A nanobody against a Streptomyces beta-strand repeat protein

The target is a DUF4097 family beta-strand repeat-containing protein from Streptomyces, or possibly one domain of it. The site spans several strands and neighbouring loops, with mostly small or polar side chains on the strands and many acidic ones in the loops.

Target sequence: MPTIRLIEAFVTLPAGSSLAVVTTSADTTVYGDLARLSVHSVSGDVTAQTVRVLETDTTSGDIAAETVTGELAARSVSGDVQVFSYQGDTANATTVSGDISLSATAQATGFITANSVSGDVHVTGAGHLTPRVHSVSGYALAH

Starting nanobody: EVQLVESGGGVVQPGGSLRLSCVASRISVSKNAMAWYRQTPGNQRDWLATILKSGKLMYADSVKGRFTVSRDNAKNTVYLQMNSLRPEDTALYYCRDVKYNYWGQGTLVTVSS

Predicted complex (target, then binder):
Amino acid sequence: MPTIRLIEAFVTLPAGSSLAVVTTSADTTVYGDLARLSVHSVSGDVTAQTVRVLETDTTSGDIAAETVTGELAARSVSGDVQVFSYQGDTANATTVSGDISLSATAQATGFITANSVSGDVHVTGAGHLTPRVHSVSGYALAH
Amino acid sequence: EVQLVESGGGVVQPGGSLRLSCVASRISVSKNAMAWYRQTPGNQRDWLATILKSGKLMYADSVKGRFTVSRDNAKNTVYLQMNSLRPEDTALYYCRDVKYNYWGQGTLVTVSS
């Protein structure tokens, strides 16, 4: 009896497309530029290169983006949230035990809110903004 | 304080290979996302490759298929294996700890005939 142990889907989209993905455990990996990426997963990781609007919700999957240019809305229970270059106008990141790291550039505007219960929260490059960072029992720092 | 020390740069002919190393101290490379960047004079640093905490890998289009990032947790070291090198790969190569945003001092790679 044949068994399929791993199924991978490869999709090519025009630059500036939008994509919505719902998985249980499959990872989502995006190269190139999207206007919107929306991912809902239990344990699947989300990795993206450049996205204007990143909207993600995981239980244990990690969320990583090289560049977010407009809006970040990321929620996880135990997965980490990492944005290497944030240039947007609204960021909200919330975890229970996952860590949050967000490196803002000079182009970033508006509001950055990052909260965890026990994860560490680091927002860097946001000296021109007033980020709201908090962790109940973890370490929280904005500078 | 976190320290990242790159090594393995040098001069190589087009088509050649080099392996860069980044030894980390005071952080664990298995518990942070680690990334490689490069910089040519007068330009901003370009992202090349990332290895996430989970071990998941990401590559920029310009190096995909030619470069491979990996890590050795016992040696607390991240590697960049560079194959099929081209003159446009000539740059100063940096390792970065993404969580705390620390950078190494860089190692120079020159690809010339």
């Amino acid at each position: 009896m044949p068994t399929i142990r791993l199924i991978e889907a490869f999709v090519t989209l025009p630059a500036g497309s939008s994509l919505a993905v719902v998985t249980t455990s499959a990872d989502t990996t995006v190269y190139g530029d999207l206007a919107r990426l929306s991912v809902h997963s239990v344990s699947g990781d989300v990795t993206a290169q450049t996205v204007r609007v990143l909207e993600t919700d995981t239980t244990s999957g990690d969320i990583a983006a090289e560049t977010v240019t407009g809006e970040l809305a990321a929620r996880s229970v135990s997965g980490d949230v990492q944005v290497f270059s944030y240039q947007g106008d609204t960021a909200n990141a919330t975890t229970v035990s996952g860590d949050i790291s967000l490196s803002a550039t000079a182009q970033a505007t508006g509001f950055i809110t990052a909260n965890s219960v026990s994860g560490d929260v680091h927002v860097t490059g946001a000296g021109h903004l007033t980020p709201r960072v908090h962790s109940v029992s973890g370490y929280a720092l904005a500078h | 304080e976190v320290q990242l020390v790159e090594s393995g740069g040098g001069v190589v002919q087009p088509g050649g290979s080099l392996r860069l190393s980044c030894v980390a101290s005071r952080i664990s490379v298995s518990k942070n996302a680690m990334a490689w960047y490069r910089q040519t004079p007068g330009n901003q640093r370009d992202w090349l490759a990332t290895i996430l905490k989970s071990g998941k890998l990401m590559y920029a289009d310009s190096v995909k298929g030619r470069f491979t990032v990996s890590r050795d947790n016992a040696k607390n070291t991240v590697y960049l294996q560079m194959n099929s090198l081209r003159p446009e790969d000539t740059a100063l190569y940096y390792c970065r700890d993404v969580k705390y945003n620390y950078w190494g001092q860089g190692t120079l790679v020159t690809v010339s005939s």

Numbering is sequential along each chain, not by an antibody scheme. Structures and outcomes alike are computed, with no assay behind them.

At the start, the nanobody's CDR2 lysines K53 and K56 pair with target D80 and D27, its CDR3 reaches target F84, D99, D120 and H122, and its framework residues Y37 and W47 meet target E66. Each mutant is compared with the parent, the best design so far, and replaces it only by ranking higher.

L57F, in CDR2, ranks about level with the parent. The leucine only grazes target Y31, and the phenylalanine finds no lasting partner. Nanobody N101 picks up packing against target T124, with no net benefit, so leucine stays.

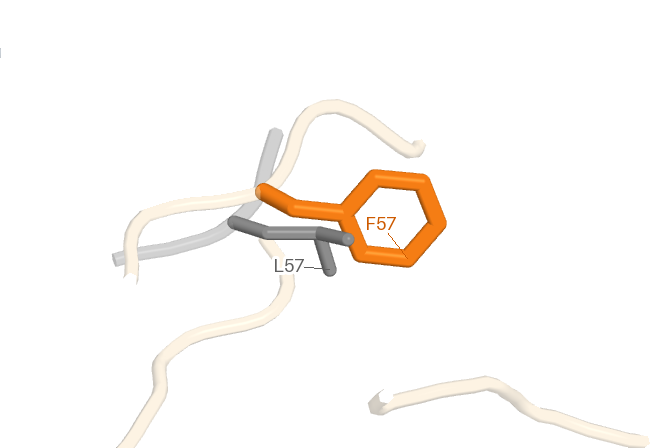
L57F, with the old side chain gray and the new one orange; target residues, blue in close-ups, are too distant to be drawn here. Throughout, dashed lines are the polar contacts of just the one model drawn; some don't hold up in repeat predictions, and the text doesn't count them.

Y100F, in CDR3, is predicted to diminish binding. The tyrosine rests against target H122, and the mutant cannot be placed reliably on the target. Only the hydroxyl is removed, which suggests that it matters, although the contacts do not show why.

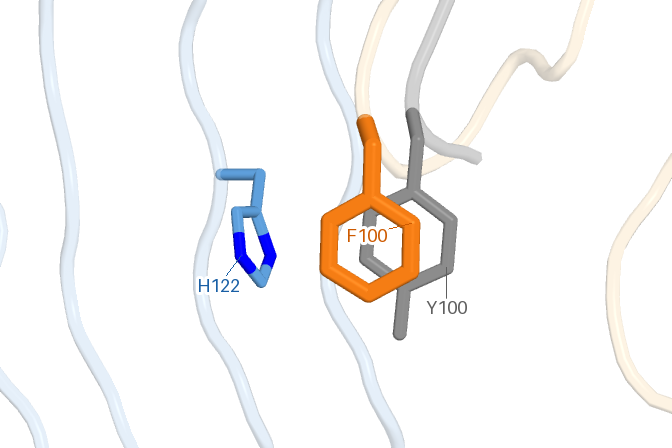
Y100F beside target H122.

L52M, in CDR2, ranks far lower. Leucine sits against target A64, whereas the methionine mutant has no dependable binding geometry. A branched, compact side chain may cover that small nonpolar spot better than a longer, flexible one.

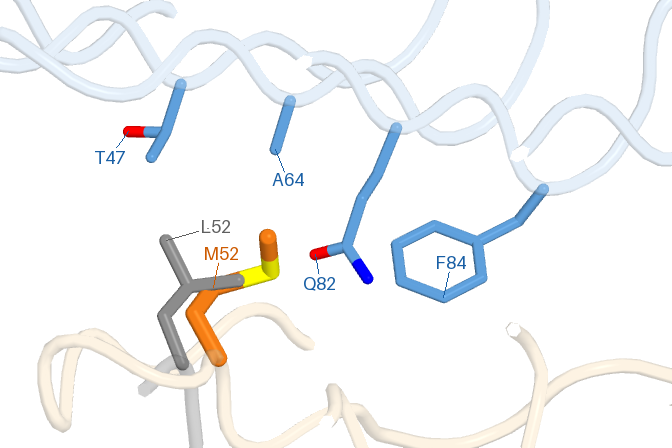
L52M with target T47, A64, Q82 and F84.

M58Y, also in CDR2, is predicted to destabilize the complex severely. Methionine lies across the target strand residues T47 and A48. The mutant's placement is uncertain, but a broad, rigid ring plausibly fails to fit where methionine can bend to the surface.

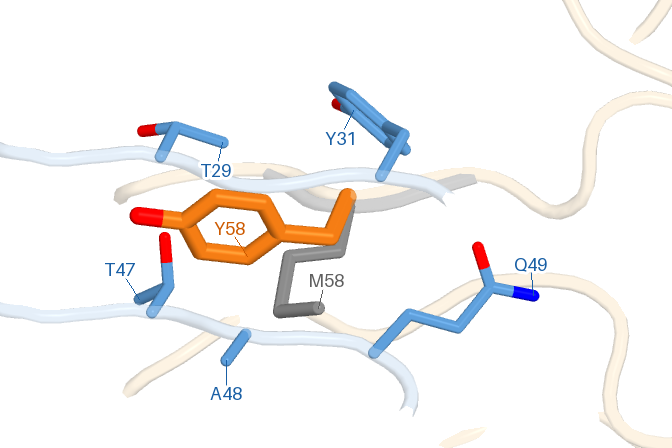
M58Y laid onto the parent's pose, with target T29, Y31, T47, A48 and Q49.

The CDR2 mutation S54T is expected to reduce affinity. Serine just brushes target D45 and D62, and threonine yields no trustworthy model of the complex. Its extra methyl group may crowd the site while offering the two carboxylates nothing.

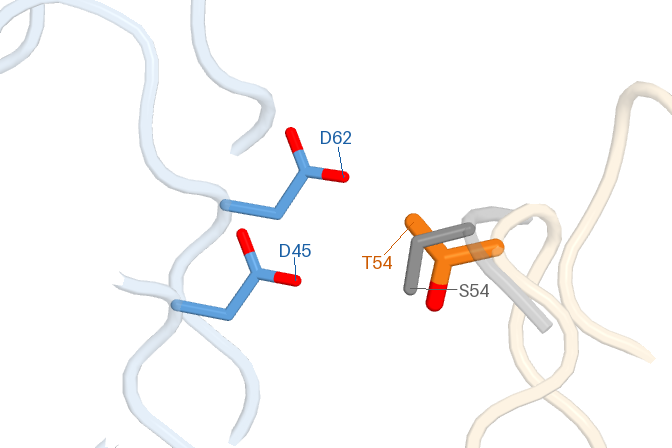
S54T near target D45 and D62.

In CDR3, V98Y ranks lower than the parent. Valine leans on target F84, and although tyrosine could in principle stack on that ring, no convincing bound arrangement emerges. It may simply be too large.

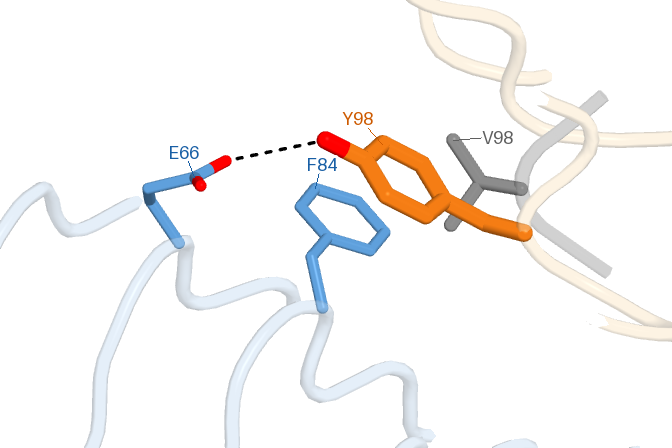
V98Y with target E66 and F84.

Next door, K99Y is predicted to diminish binding sharply. The lysine packs against target D99 and forms salt bridges with both D99 and D120. A neutral tyrosine cannot make those ion pairs, a likely reason for the drop, though the mutant's position is too uncertain to inspect.

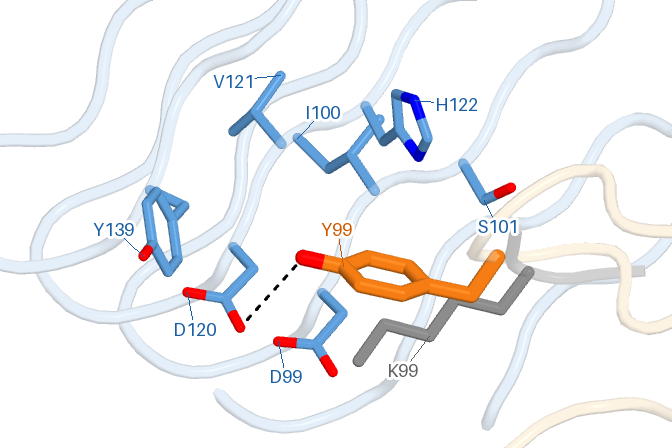
K99Y among target residues including D99, D120 and H122.

S54R is predicted to stabilize the complex. Where serine hardly reaches target D45 and D62, arginine forms salt bridges with both, so length and positive charge seem to suit this acidic patch. Elsewhere, nanobody N101 gains packing on target T124, and nanobody Y37 loses its hydrogen bond to target E66. This mutant becomes the parent.

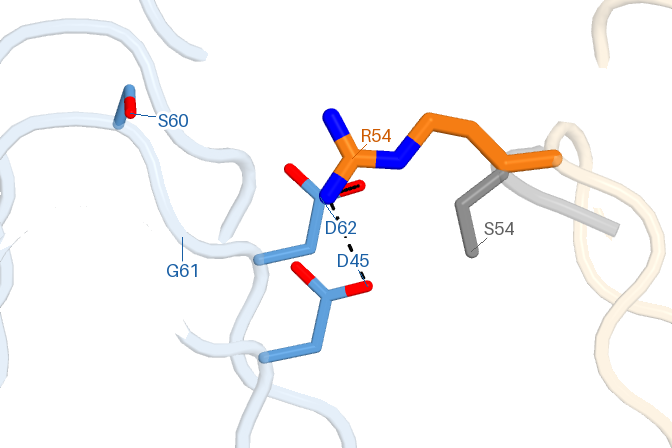
S54R with target D45, S60, G61 and D62.

V98H leaves predicted binding essentially unchanged. Histidine takes over valine's contact with target F84. Nanobody A33 and L52 now touch that ring too, and the hydrogen bond from Y37 to target E66 returns, yet these additions bring no clear advantage. The parent keeps valine.

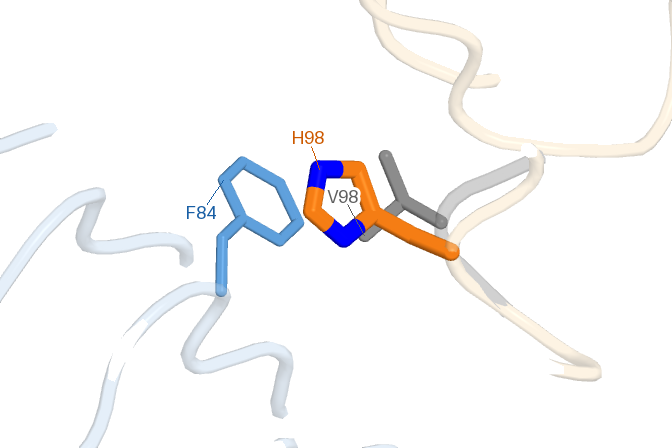
V98H beside target F84.

R54K is expected to enhance affinity. Lysine makes the same salt bridges to target D45 and D62 as arginine, so the contacts do not explain the gain. Perhaps its smaller charged tip fits the pair more easily. K54 is carried forward.

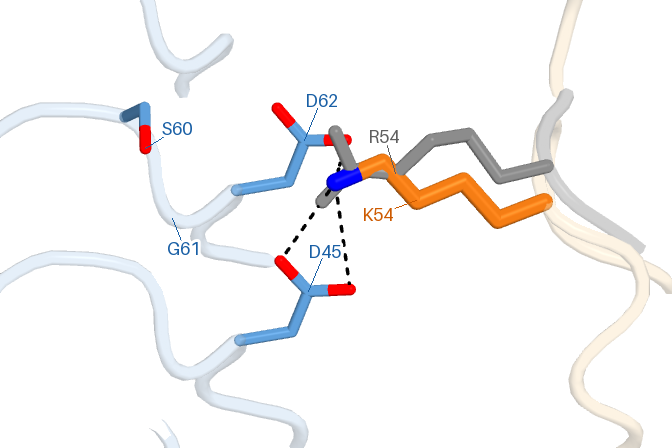
R54K with target D45, S60, G61 and D62.

L52P is expected to reduce affinity greatly. The leucine that covers target A64 is gone, and the nanobody no longer settles into a well-defined position. Proline has less reach and restricts the backbone, so it may also distort CDR2.

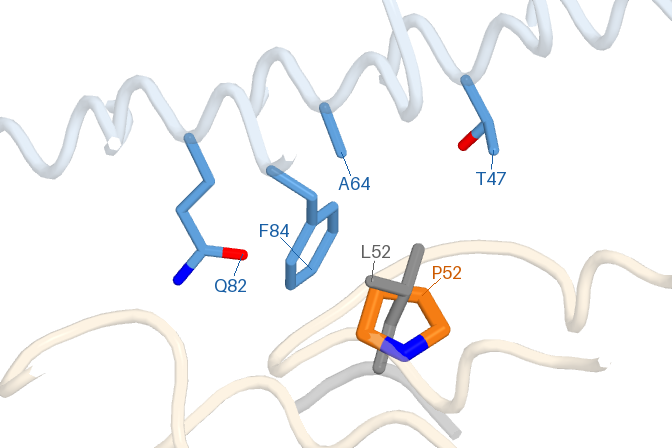
L52P with target T47, A64, Q82 and F84.

With N101D, in CDR3, the ranking hardly moves. In this parent the asparagine both packs against target T124 and hydrogen-bonds to it, while aspartate keeps only the packing. That bond appears to contribute little, and asparagine stays.

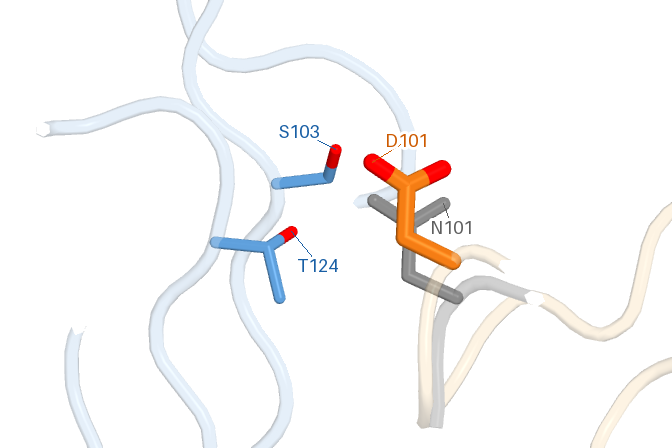
N101D near target S103 and T124.

L52Q is predicted to destabilize the complex. Leucine's packing on target A64 gives way to glancing contacts with target T47 and A64. Together with methionine and proline, this suggests that the position depends on leucine's shape as well as its nonpolar character.

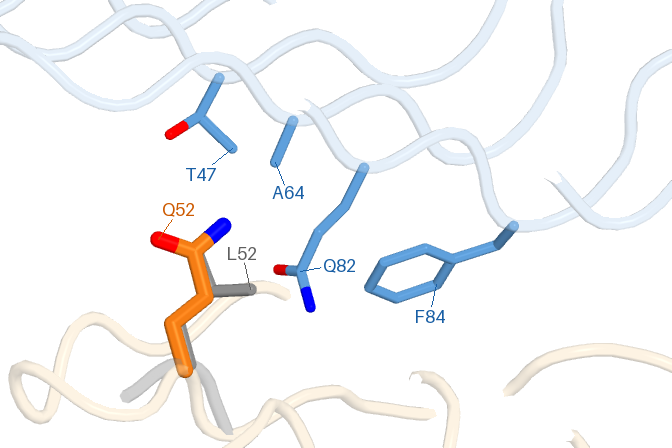
L52Q with target T47, A64, Q82 and F84.

V98G is predicted to boost binding greatly. Valine's contact with target F84 disappears, and the glycine backbone hydrogen-bonds to target Q82. Nanobody A33 and A35 now pack against target Q82 and F84 respectively, and nanobody K53 adds a salt bridge to target D99. In exchange, the nanobody's K54 loses its bridge to target D45, and its K56 loses a hydrogen bond and packing with target T29.

Removing the side chain probably lets the nanobody settle closer around target Q82 and F84. Size alone is not the rule, since histidine does about as well as valine, and glycine's backbone freedom may also help. G98 joins the parent.

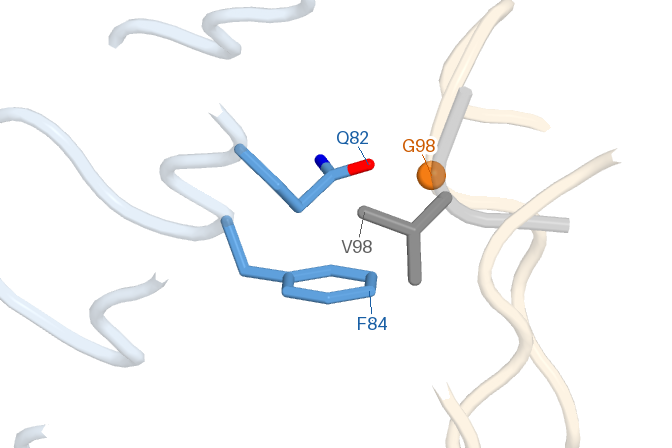
V98G with target Q82 and F84.

K53Y, in CDR2, ranks far lower. Lysine bridges target D80 and D99, whereas tyrosine packs against target D62 and hydrogen-bonds to it. Nanobody K56 trades its packing and salt bridge with target D45 for a hydrogen bond to T29, and nanobody Y59 loses its backbone hydrogen bond to target Q49. New links from nanobody R96 and K99 to target S103 and D120 do not compensate. The charge at position 53 seems to hold CDR2 in register, and lysine stays.

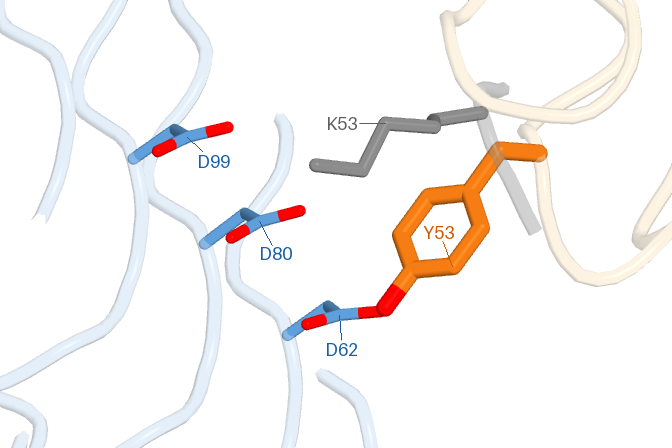
K53Y with target D62, D80 and D99.

The best design overall carries S54K, reached by way of arginine, and V98G. It ranks far higher than the starting nanobody, and its interface is predicted with confidence.

Final nanobody: EVQLVESGGGVVQPGGSLRLSCVASRISVSKNAMAWYRQTPGNQRDWLATILKKGKLMYADSVKGRFTVSRDNAKNTVYLQMNSLRPEDTALYYCRDGKYNYWGQGTLVTVSS

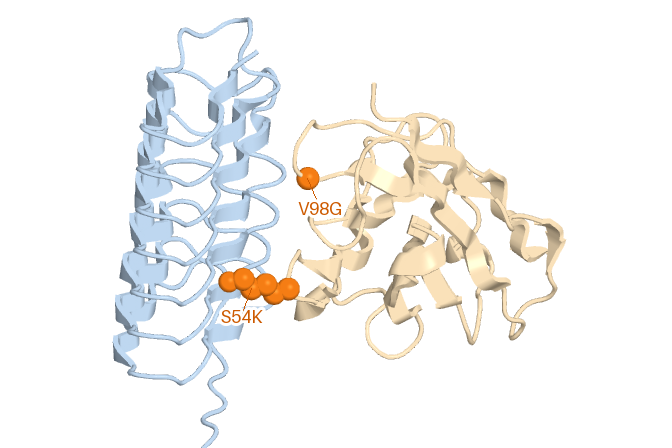
The whole final complex, with the target pale blue, the nanobody pale orange and side chains that differ from the start as orange spheres.

Against this target, the predictions favor a positively charged CDR2 facing the acidic loops. Nanobody K53 pairs with target D80 and D99, K54 with D62, and K56 with D27 and D45. At position 54, lysine is preferred to arginine, and both to serine or threonine. Over the strands, the favored side chains are aliphatic, with nanobody L52 on target A64 and M58 on T47. Framework Y37 and W47 flank these at target E66, though neither is tested by mutation.

In CDR3, the predictions favor glycine at 98, whose backbone meets target Q82 while nanobody A33, A35, T50 and R96 gather around target F84. They also favor keeping nanobody K99 and Y100, both of which end up against target H122. Nanobody positions 57 and 101 each tolerate the one substitution tried. The changes to avoid are tyrosine at 53, 58, 98 or 99, threonine at 54, phenylalanine at 100, and methionine, proline or glutamine in place of L52.